Engineer: The target is a TetR-like C-terminal domain-containing protein from Micromonospora.

Target sequence: TAWRDYARRHPGRYPAAQRVPDPADPEHVAAGRRALDTVYAILRGYGLTGDAAVDAARLFRSAVHGFITLEAAGGFGLPRGIDRSFDQLVAALDTAYRDWRS

Starting nanobody, numbered sequentially: QVQLQESGGGLVQPGGSLRLSCSASGSFIFLYVMGWYRQALGKQRELVANINFLGSTKYIDSVKGRFTISRDNAKNMVYLQMNSLKPEDTAVYFCNARSPTSGSRPDAYHYWGQGTQVTVSS

Folding the sequences together gives this model.
Amino acid sequence: TAWRDYARRHPGRYPAAQRVPDPADPEHVAAGRRALDTVYAILRGYGLTGDAAVDAARLFRSAVHGFITLEAAGGFGLPRGIDRSFDQLVAALDTAYRDWRS
Amino acid sequence: QVQLQESGGGLVQPGGSLRLSCSASGSFIFLYVMGWYRQALGKQRELVANINFLGSTKYIDSVKGRFTISRDNAKNMVYLQMNSLKPEDTAVYFCNARSPTSGSRPDAYHYWGQGTQVTVSS
Repeated sequence: TAWRDYARRHPGRYPAAQRVPDPADPEHVAAGRRALDTVYAILRGYGLTGDAAVDAARLFRSAVHGFITLEAAGGFGLPRGIDRSFDQLVAALDTAYRDWRS
Repeated sequence: QVQLQESGGGLVQPGGSLRLSCSASGSFIFLYVMGWYRQALGKQRELVANINFLGSTKYIDSVKGRFTISRDNAKNMVYLQMNSLKPEDTAVYFCNARSPTSGSRPDAYHYWGQGTQVTVSS
């Protein structure tokens, strides 16, 4: 409901507005599960399993969700390309997971 | 570093079908908004369809009901199923990736494949 209200107020913001609008929608739930499964599969590729994977997944979710949420709320006002900062976030996660010690 | 490689283009008669594929590589590529753009001779490159990491899609009006975009995040593949093709669909089709942030911004950075030719002709 809140996401539908957001989408109506911001019709030109398709990346943010493309988020599934209804949490009760079975396809939204299934898409979220597939996204989470993909994260764990990637972490296994770094050799991260068990408790280490849980912590690594929490880092991933916190960093990516936080970035996207702050950007959507207008929190990045400095004159730096936001896409460049997102690419750096991804690179930092890659480095962190390659060096991860459980 | 995102790298994209298209395949599946070709020559087809009006009313025919083609399936385009895009192989994507790069750290955490599944987070990116993936898409297909096309450029007809003498025209500007235009969005055809895109799909975000949750599977939400957008299409331009001229292809709705005829084209279907999909993605397979386990294989890092993006597909464009093109049915009921018309001569006006003739163009070079490009696979595209951009971060999930403000894709409508003028300064958004896009990653592009080399393109694959689709020709719809009798």

Analyst: Every structure here is modeled, and every statement about binding is a prediction from those models, not a measurement.

Engineer: Binder F30, in CDR1, rests against target T38, V39, I42 and F60. What does F30→I do?

Analyst: It is expected to reduce affinity, and the model finds no reliable placement for the binder. Isoleucine is still hydrophobic, but branching close to the backbone may fit this helical patch poorly.

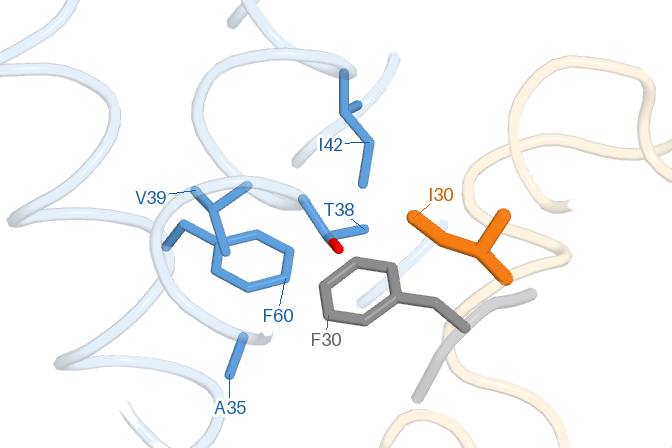
F30→I near target T38, V39, I42 and F60, with the old side chain gray, the new one orange and target residues blue. In every panel, a dashed line is a polar contact in that particular model; the description keeps to bonds found in a majority of the models.

Engineer: In CDR3, P100 lies against target F86. What about P100→I?

Analyst: Predicted affinity is lower, again without a trustworthy pose. Proline restricts the backbone, so it may hold the loop in a useful shape.

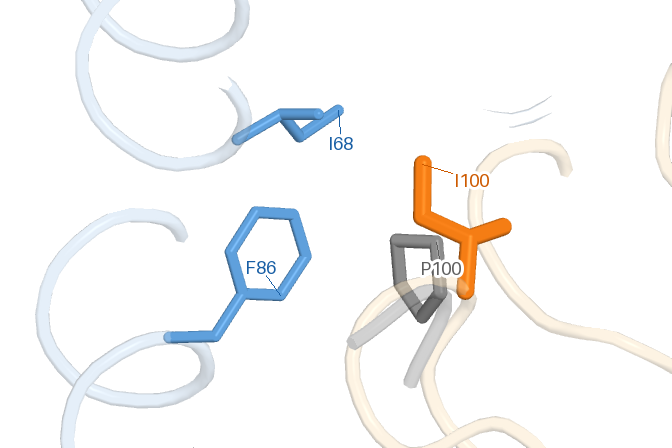
P100→I beside target I68 and F86.

Engineer: Next is S99→Y/Y109→R. Both old CDR3 residues hydrogen-bond to target D83, and S99 also touches target F86.

Analyst: The pair is expected to enhance affinity and becomes the incumbent. Y99 lies against target D83 and F86 and hydrogen-bonds to D87. R109 keeps the backbone bond to D83, bonds to that residue's backbone too, and forms a salt bridge with D87. The binder shifts, and its Y32 loses contact. A polar aromatic and a positive charge plausibly suit this acidic helix, though this variant cannot divide the credit.

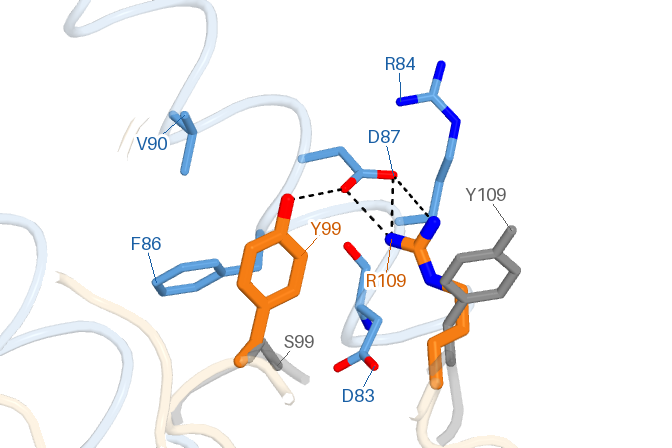
S99→Y/Y109→R among target D83, F86 and D87.

Engineer: And Y99→M/S102→R? Y99 has those new contacts, while the backbone of S102 bonds to target E71.

Analyst: That is expected to hurt. R102 keeps the backbone bond and leans on target E71 without forming a salt bridge. M99 still touches target D83, F86 and D87 but loses the hydrogen bond, a possible cost, though either change could be responsible.

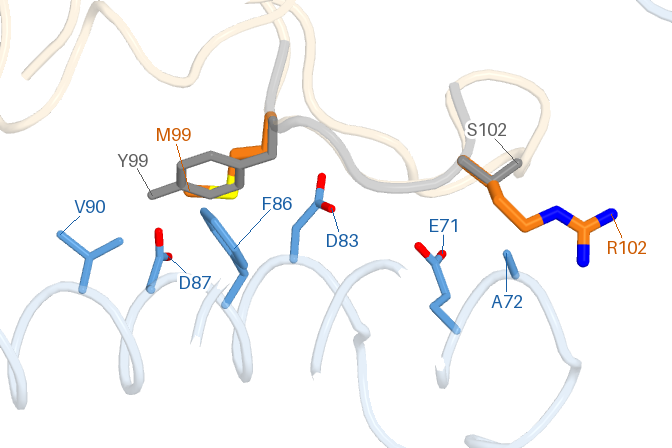
Y99→M/S102→R near target E71, D83, F86 and D87.

Engineer: What if Y99→S alone takes that ring away from target D83, F86 and D87?

Analyst: Predicted affinity is much lower. The binder shifts, yet serine reaches the same residues and even bonds to target D87. Tyrosine therefore matters with R109 present, probably because its ring covers more surface.

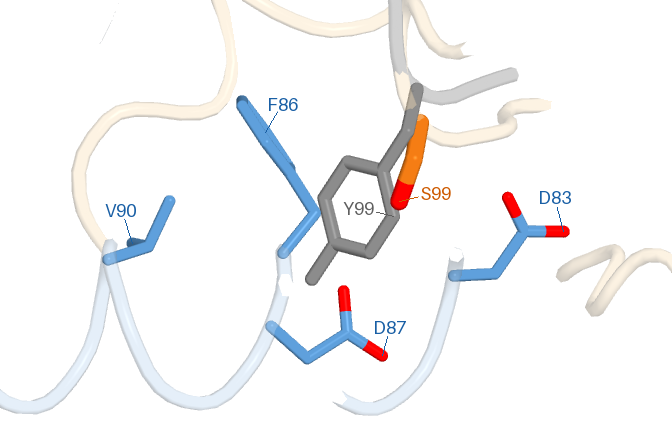
Y99→S beside target D83, F86 and D87.

Engineer: F30→I/Y99→S alters both the contact around target I42 and the one around target F86. How does it fare?

Analyst: It is expected to hurt badly, and no dependable pose emerges. That agrees with each change's predicted cost on its own.

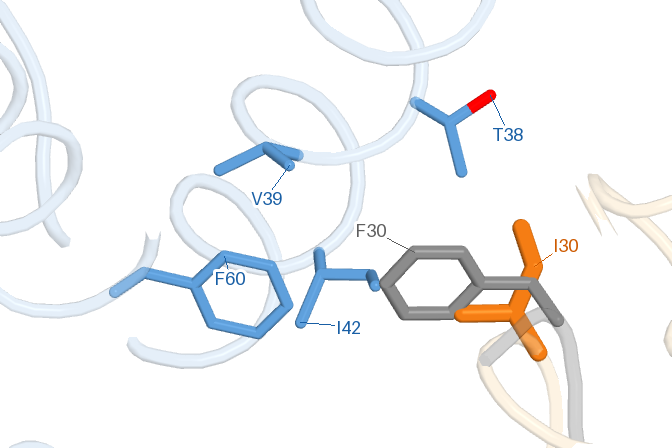
F30→I near target T38, V39, I42 and F60.

Engineer: Then F30→L, at that same patch of target T38, V39, I42 and F60?

Analyst: Predicted affinity is about the same, so the incumbent stays. L30 keeps only target I42, but binder F28, L54 and N73 pick up target Y46, A35 and T38, respectively, which may compensate. A ring seems optional here, and leucine's more distant branch may fit where isoleucine's does not.

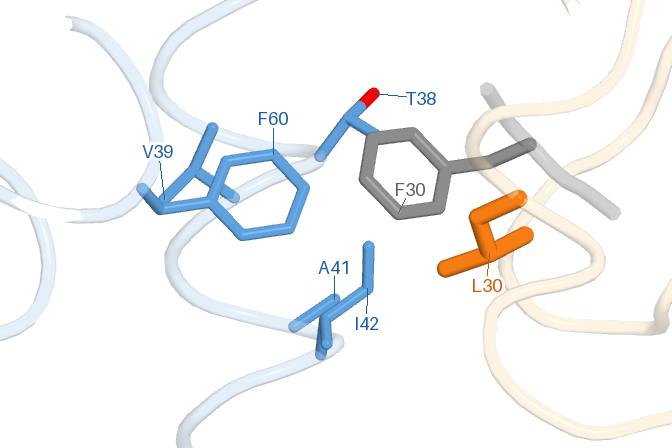
F30→L near target T38, V39, I42 and F60.

Engineer: What about F30→L/F53→I? Alongside the F30 patch, F53 in CDR2 touches target A35.

Analyst: Together they are expected to reduce affinity sharply, leaving the pose uncertain. Since L30 alone is tolerated, suspicion falls on I53 or on losing both rings at once.

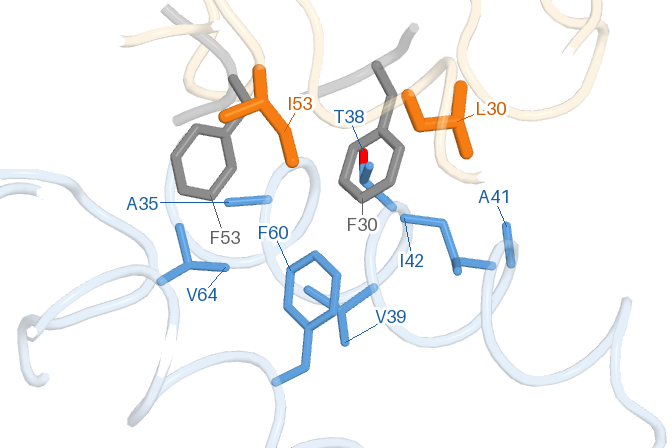
F30→L/F53→I near target A35, V39, I42 and F60.

Engineer: Also in CDR2, L54 grazes target A31, G32 and A35, and S56 has no lasting contact. What does L54→Y/S56→G give?

Analyst: Lower predicted affinity. Y54 settles against target A35 and G56 brushes A17, while binder F30 loses target V39 and binder L31 loses target F86. Extra contact at the edge may come at the center's expense, or glycine may loosen the loop.

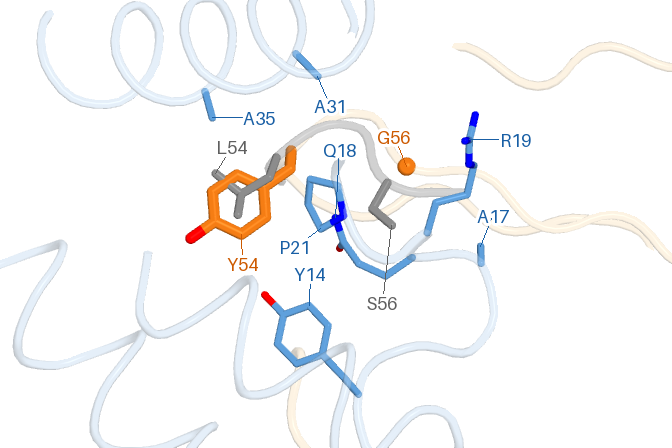
L54→Y/S56→G near target A17, A31 and A35.

Engineer: Next is F53→M/S102→N. F53 sits on target A35, and S102 bonds through its backbone to target E71.

Analyst: This is expected to help, and both changes carry forward. The pose shifts, M53 reaches target F60, and N102 retains the backbone bond. Flexible methionine may fit the hydrophobic surface better, but neither change is tested alone.

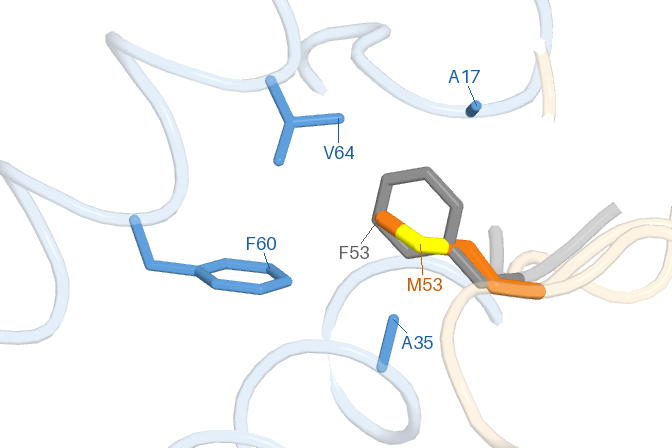
F53→M near target A35, F60 and V64.

Engineer: And L54→Y/T101→S? L54 only skims the area around target A31, while T101 touches target F67 and F86 and hydrogen-bonds to D83.

Analyst: Predicted affinity is far lower. Y54 meets target V20, P21 and A35 in a shifted pose, but S101 loses all of threonine's contacts, and binder N102 lets go of target E71. Threonine's methyl group may help seat the loop against the aromatic rings, although Y54 could share the blame.

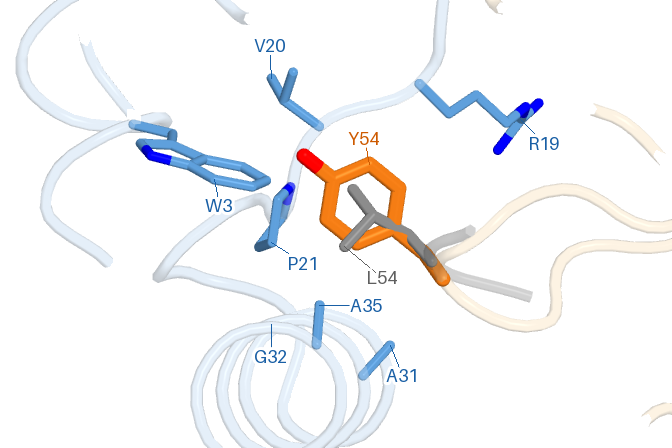
L54→Y near target V20, P21, A31 and A35.

Engineer: Consider P100→L/R109→G. P100 now touches target I68 and F86, and R109 holds target D83 and D87.

Analyst: The pair is expected to hurt severely. L100 makes no stable contact, G109 merely brushes target D83, and binder Y99 loses target D83 and D87 as the binder moves. Losing both proline's rigidity and arginine's charge probably unseats CDR3.

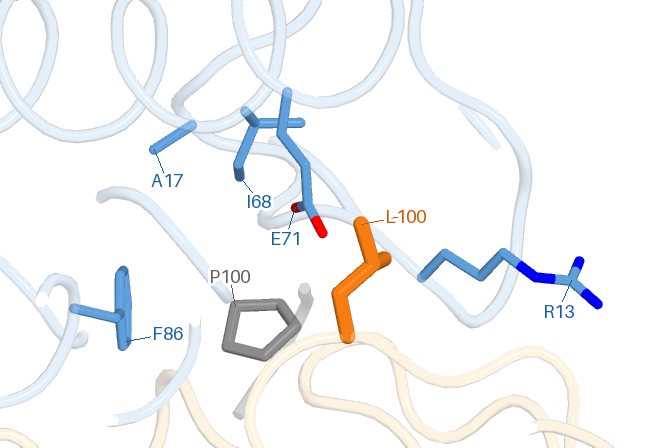
P100→L near target I68, E71 and F86.

Engineer: Back in CDR1, F28 currently touches target V90 and D94. What does F28→W do?

Analyst: It is expected to enhance affinity, giving a new incumbent. W28 nestles among target Y46, F60, V90, L93 and Y97 and hydrogen-bonds to Y46. The larger ring system likely fills this pocket better while supplying an NH donor. With the pose shifted, binder D107 also bonds to the backbone of target I82.

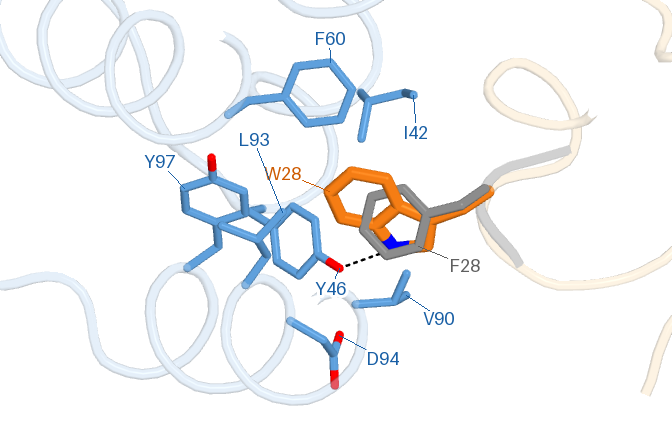
F28→W among target Y46, F60, V90, L93 and Y97.

Engineer: What about W28→I/F30→M, with W28 in that pocket and F30 still on target T38, V39, I42 and F60?

Analyst: Predicted affinity is substantially lower. I28 retains much of the pocket but loses target Y46, M30 keeps only target I42, and binder Y99 loses target D87. Smaller contact surfaces in CDR1 may let the whole binder slip.

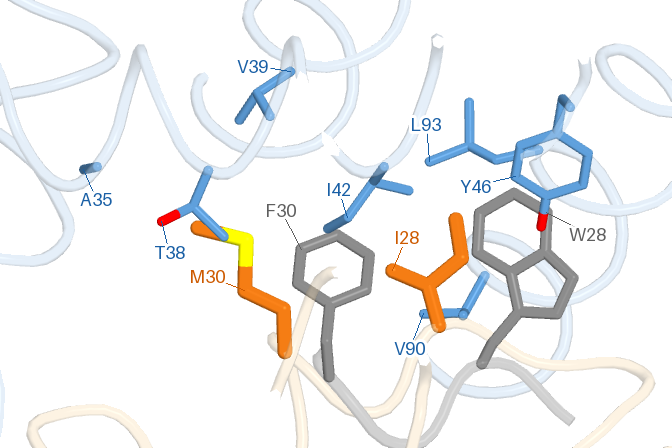
W28→I/F30→M near target I42, Y46, V90 and L93.

Engineer: Then Y99→S/N102→S? Y99 spans target D83, F86 and D87, and N102's backbone bonds to target E71.

Analyst: That is expected to reduce affinity greatly. S99 bonds to target D83 and touches F86 but leaves D87, while S102 loses target E71. Serine at 99 is already costly alone, so this says little about asparagine's value.

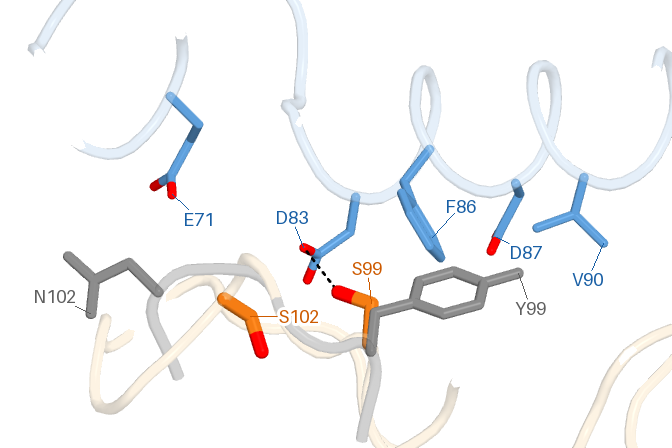
Y99→S/N102→S near target E71, D83, F86 and D87.

Engineer: Y99→S/R109→Y restores the starting residues at two positions that contact target D83 and D87. What follows?

Analyst: A much lower predicted affinity. Both still bond to target D83, but neither reaches D87, and the salt bridge is gone. The changes elsewhere apparently cannot replace this grip on the acidic helix.

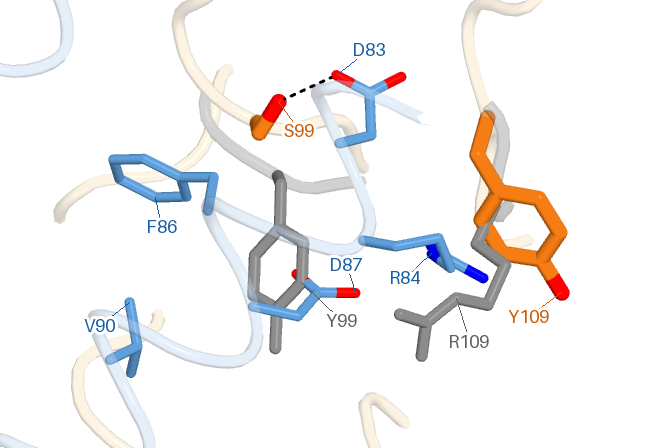
Y99→S/R109→Y near target D83, F86 and D87.

Engineer: How about L54→Q, where leucine lightly touches target A31, G32 and A35?

Analyst: Predicted affinity is essentially unchanged, and L54 stays. Despite a shift in pose, glutamine likewise just grazes target A31 and A35, suggesting this edge position contributes little.

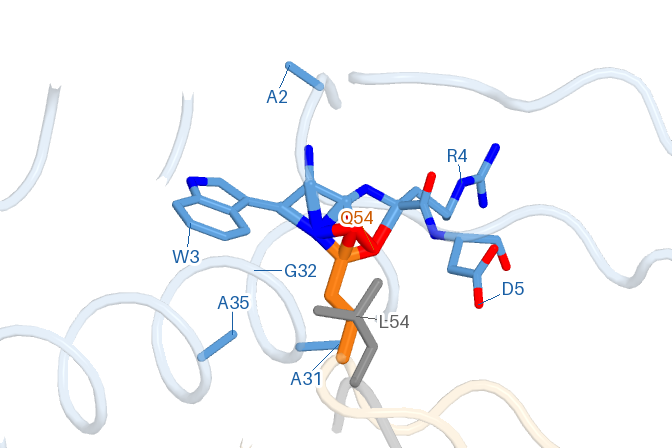
L54→Q near target A31, G32 and A35.

Engineer: And T101→W? Threonine touches target F67 and F86 and bonds to D83.

Analyst: It is expected to hurt. W101 keeps those contacts and adds target E71 and I82, but the binder moves: its P100 loses target F86 and its N102 loses the bond to target E71. The bulky ring seems to displace its neighbors.

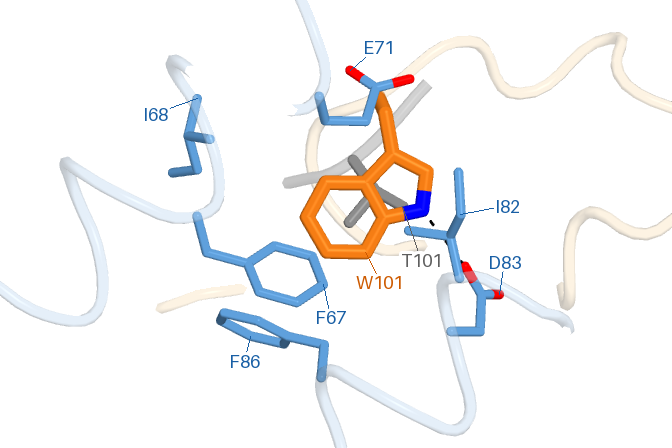
T101→W among target F67, E71, I82, D83 and F86.

Engineer: Next is W28→L/R109→Y. W28 fills the pocket by target Y46, and R109 forms the salt bridge with target D87.

Analyst: Predicted affinity is far lower. L28 touches target Y46, V90 and L93 but loses F60, Y97 and the hydrogen bond. Y109 stays on target D83 without the salt bridge. Both losses probably matter, though their shares are unknown.

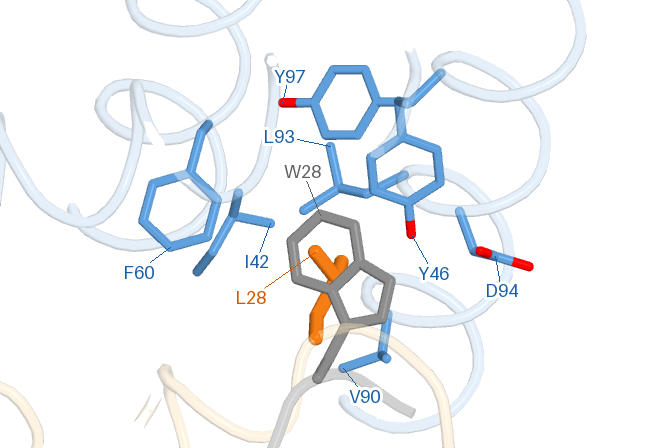
W28→L among target Y46, F60, V90, L93 and Y97.

Engineer: Which design comes out best overall?

Analyst: The one carrying F28→W/F53→M/S99→Y/S102→N/Y109→R. Its predicted affinity is far higher than the starting nanobody's, and its interface is modeled with confidence.

Final sequence: QVQLQESGGGLVQPGGSLRLSCSASGSWIFLYVMGWYRQALGKQRELVANINMLGSTKYIDSVKGRFTISRDNAKNMVYLQMNSLKPEDTAVYFCNARYPTNGSRPDARHYWGQGTQVTVSS

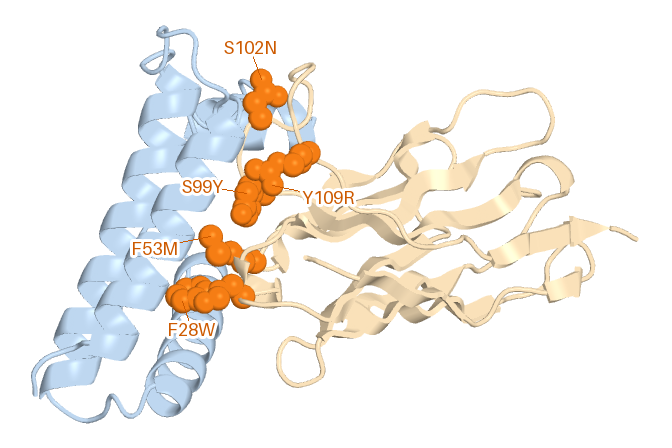
The final complex, with the target pale blue, the binder pale orange and side chains that differ from the start as orange spheres.

Engineer: So what does this target want from a binder?

Analyst: The predictions favor large hydrophobic side chains in CDR1. Tryptophan at 28 fills the target's pocket and bonds to its Y46. Phenylalanine at 30 covers target T38, V39, I42 and F60, with leucine tolerated when changed alone.

In CDR3, they favor tyrosine at 99 against target F86 and D87, rigid proline at 100, and compact threonine at 101 bonding to target D83. Positive charge complements the acidic surface: binder R109 pairs with target D87, and binder R105 with target E71 and D83. Methionine at 53 and asparagine at 102 are supported only as a pair, while 54 accepts leucine or glutamine.

They argue against isoleucine at 30 or 100, serine at 99 and tryptophan at 101, and against combinations that shrink 28 or remove the charge at 109. Extra contacts are not expected to help when they dislodge the neighboring residues that carry the interface.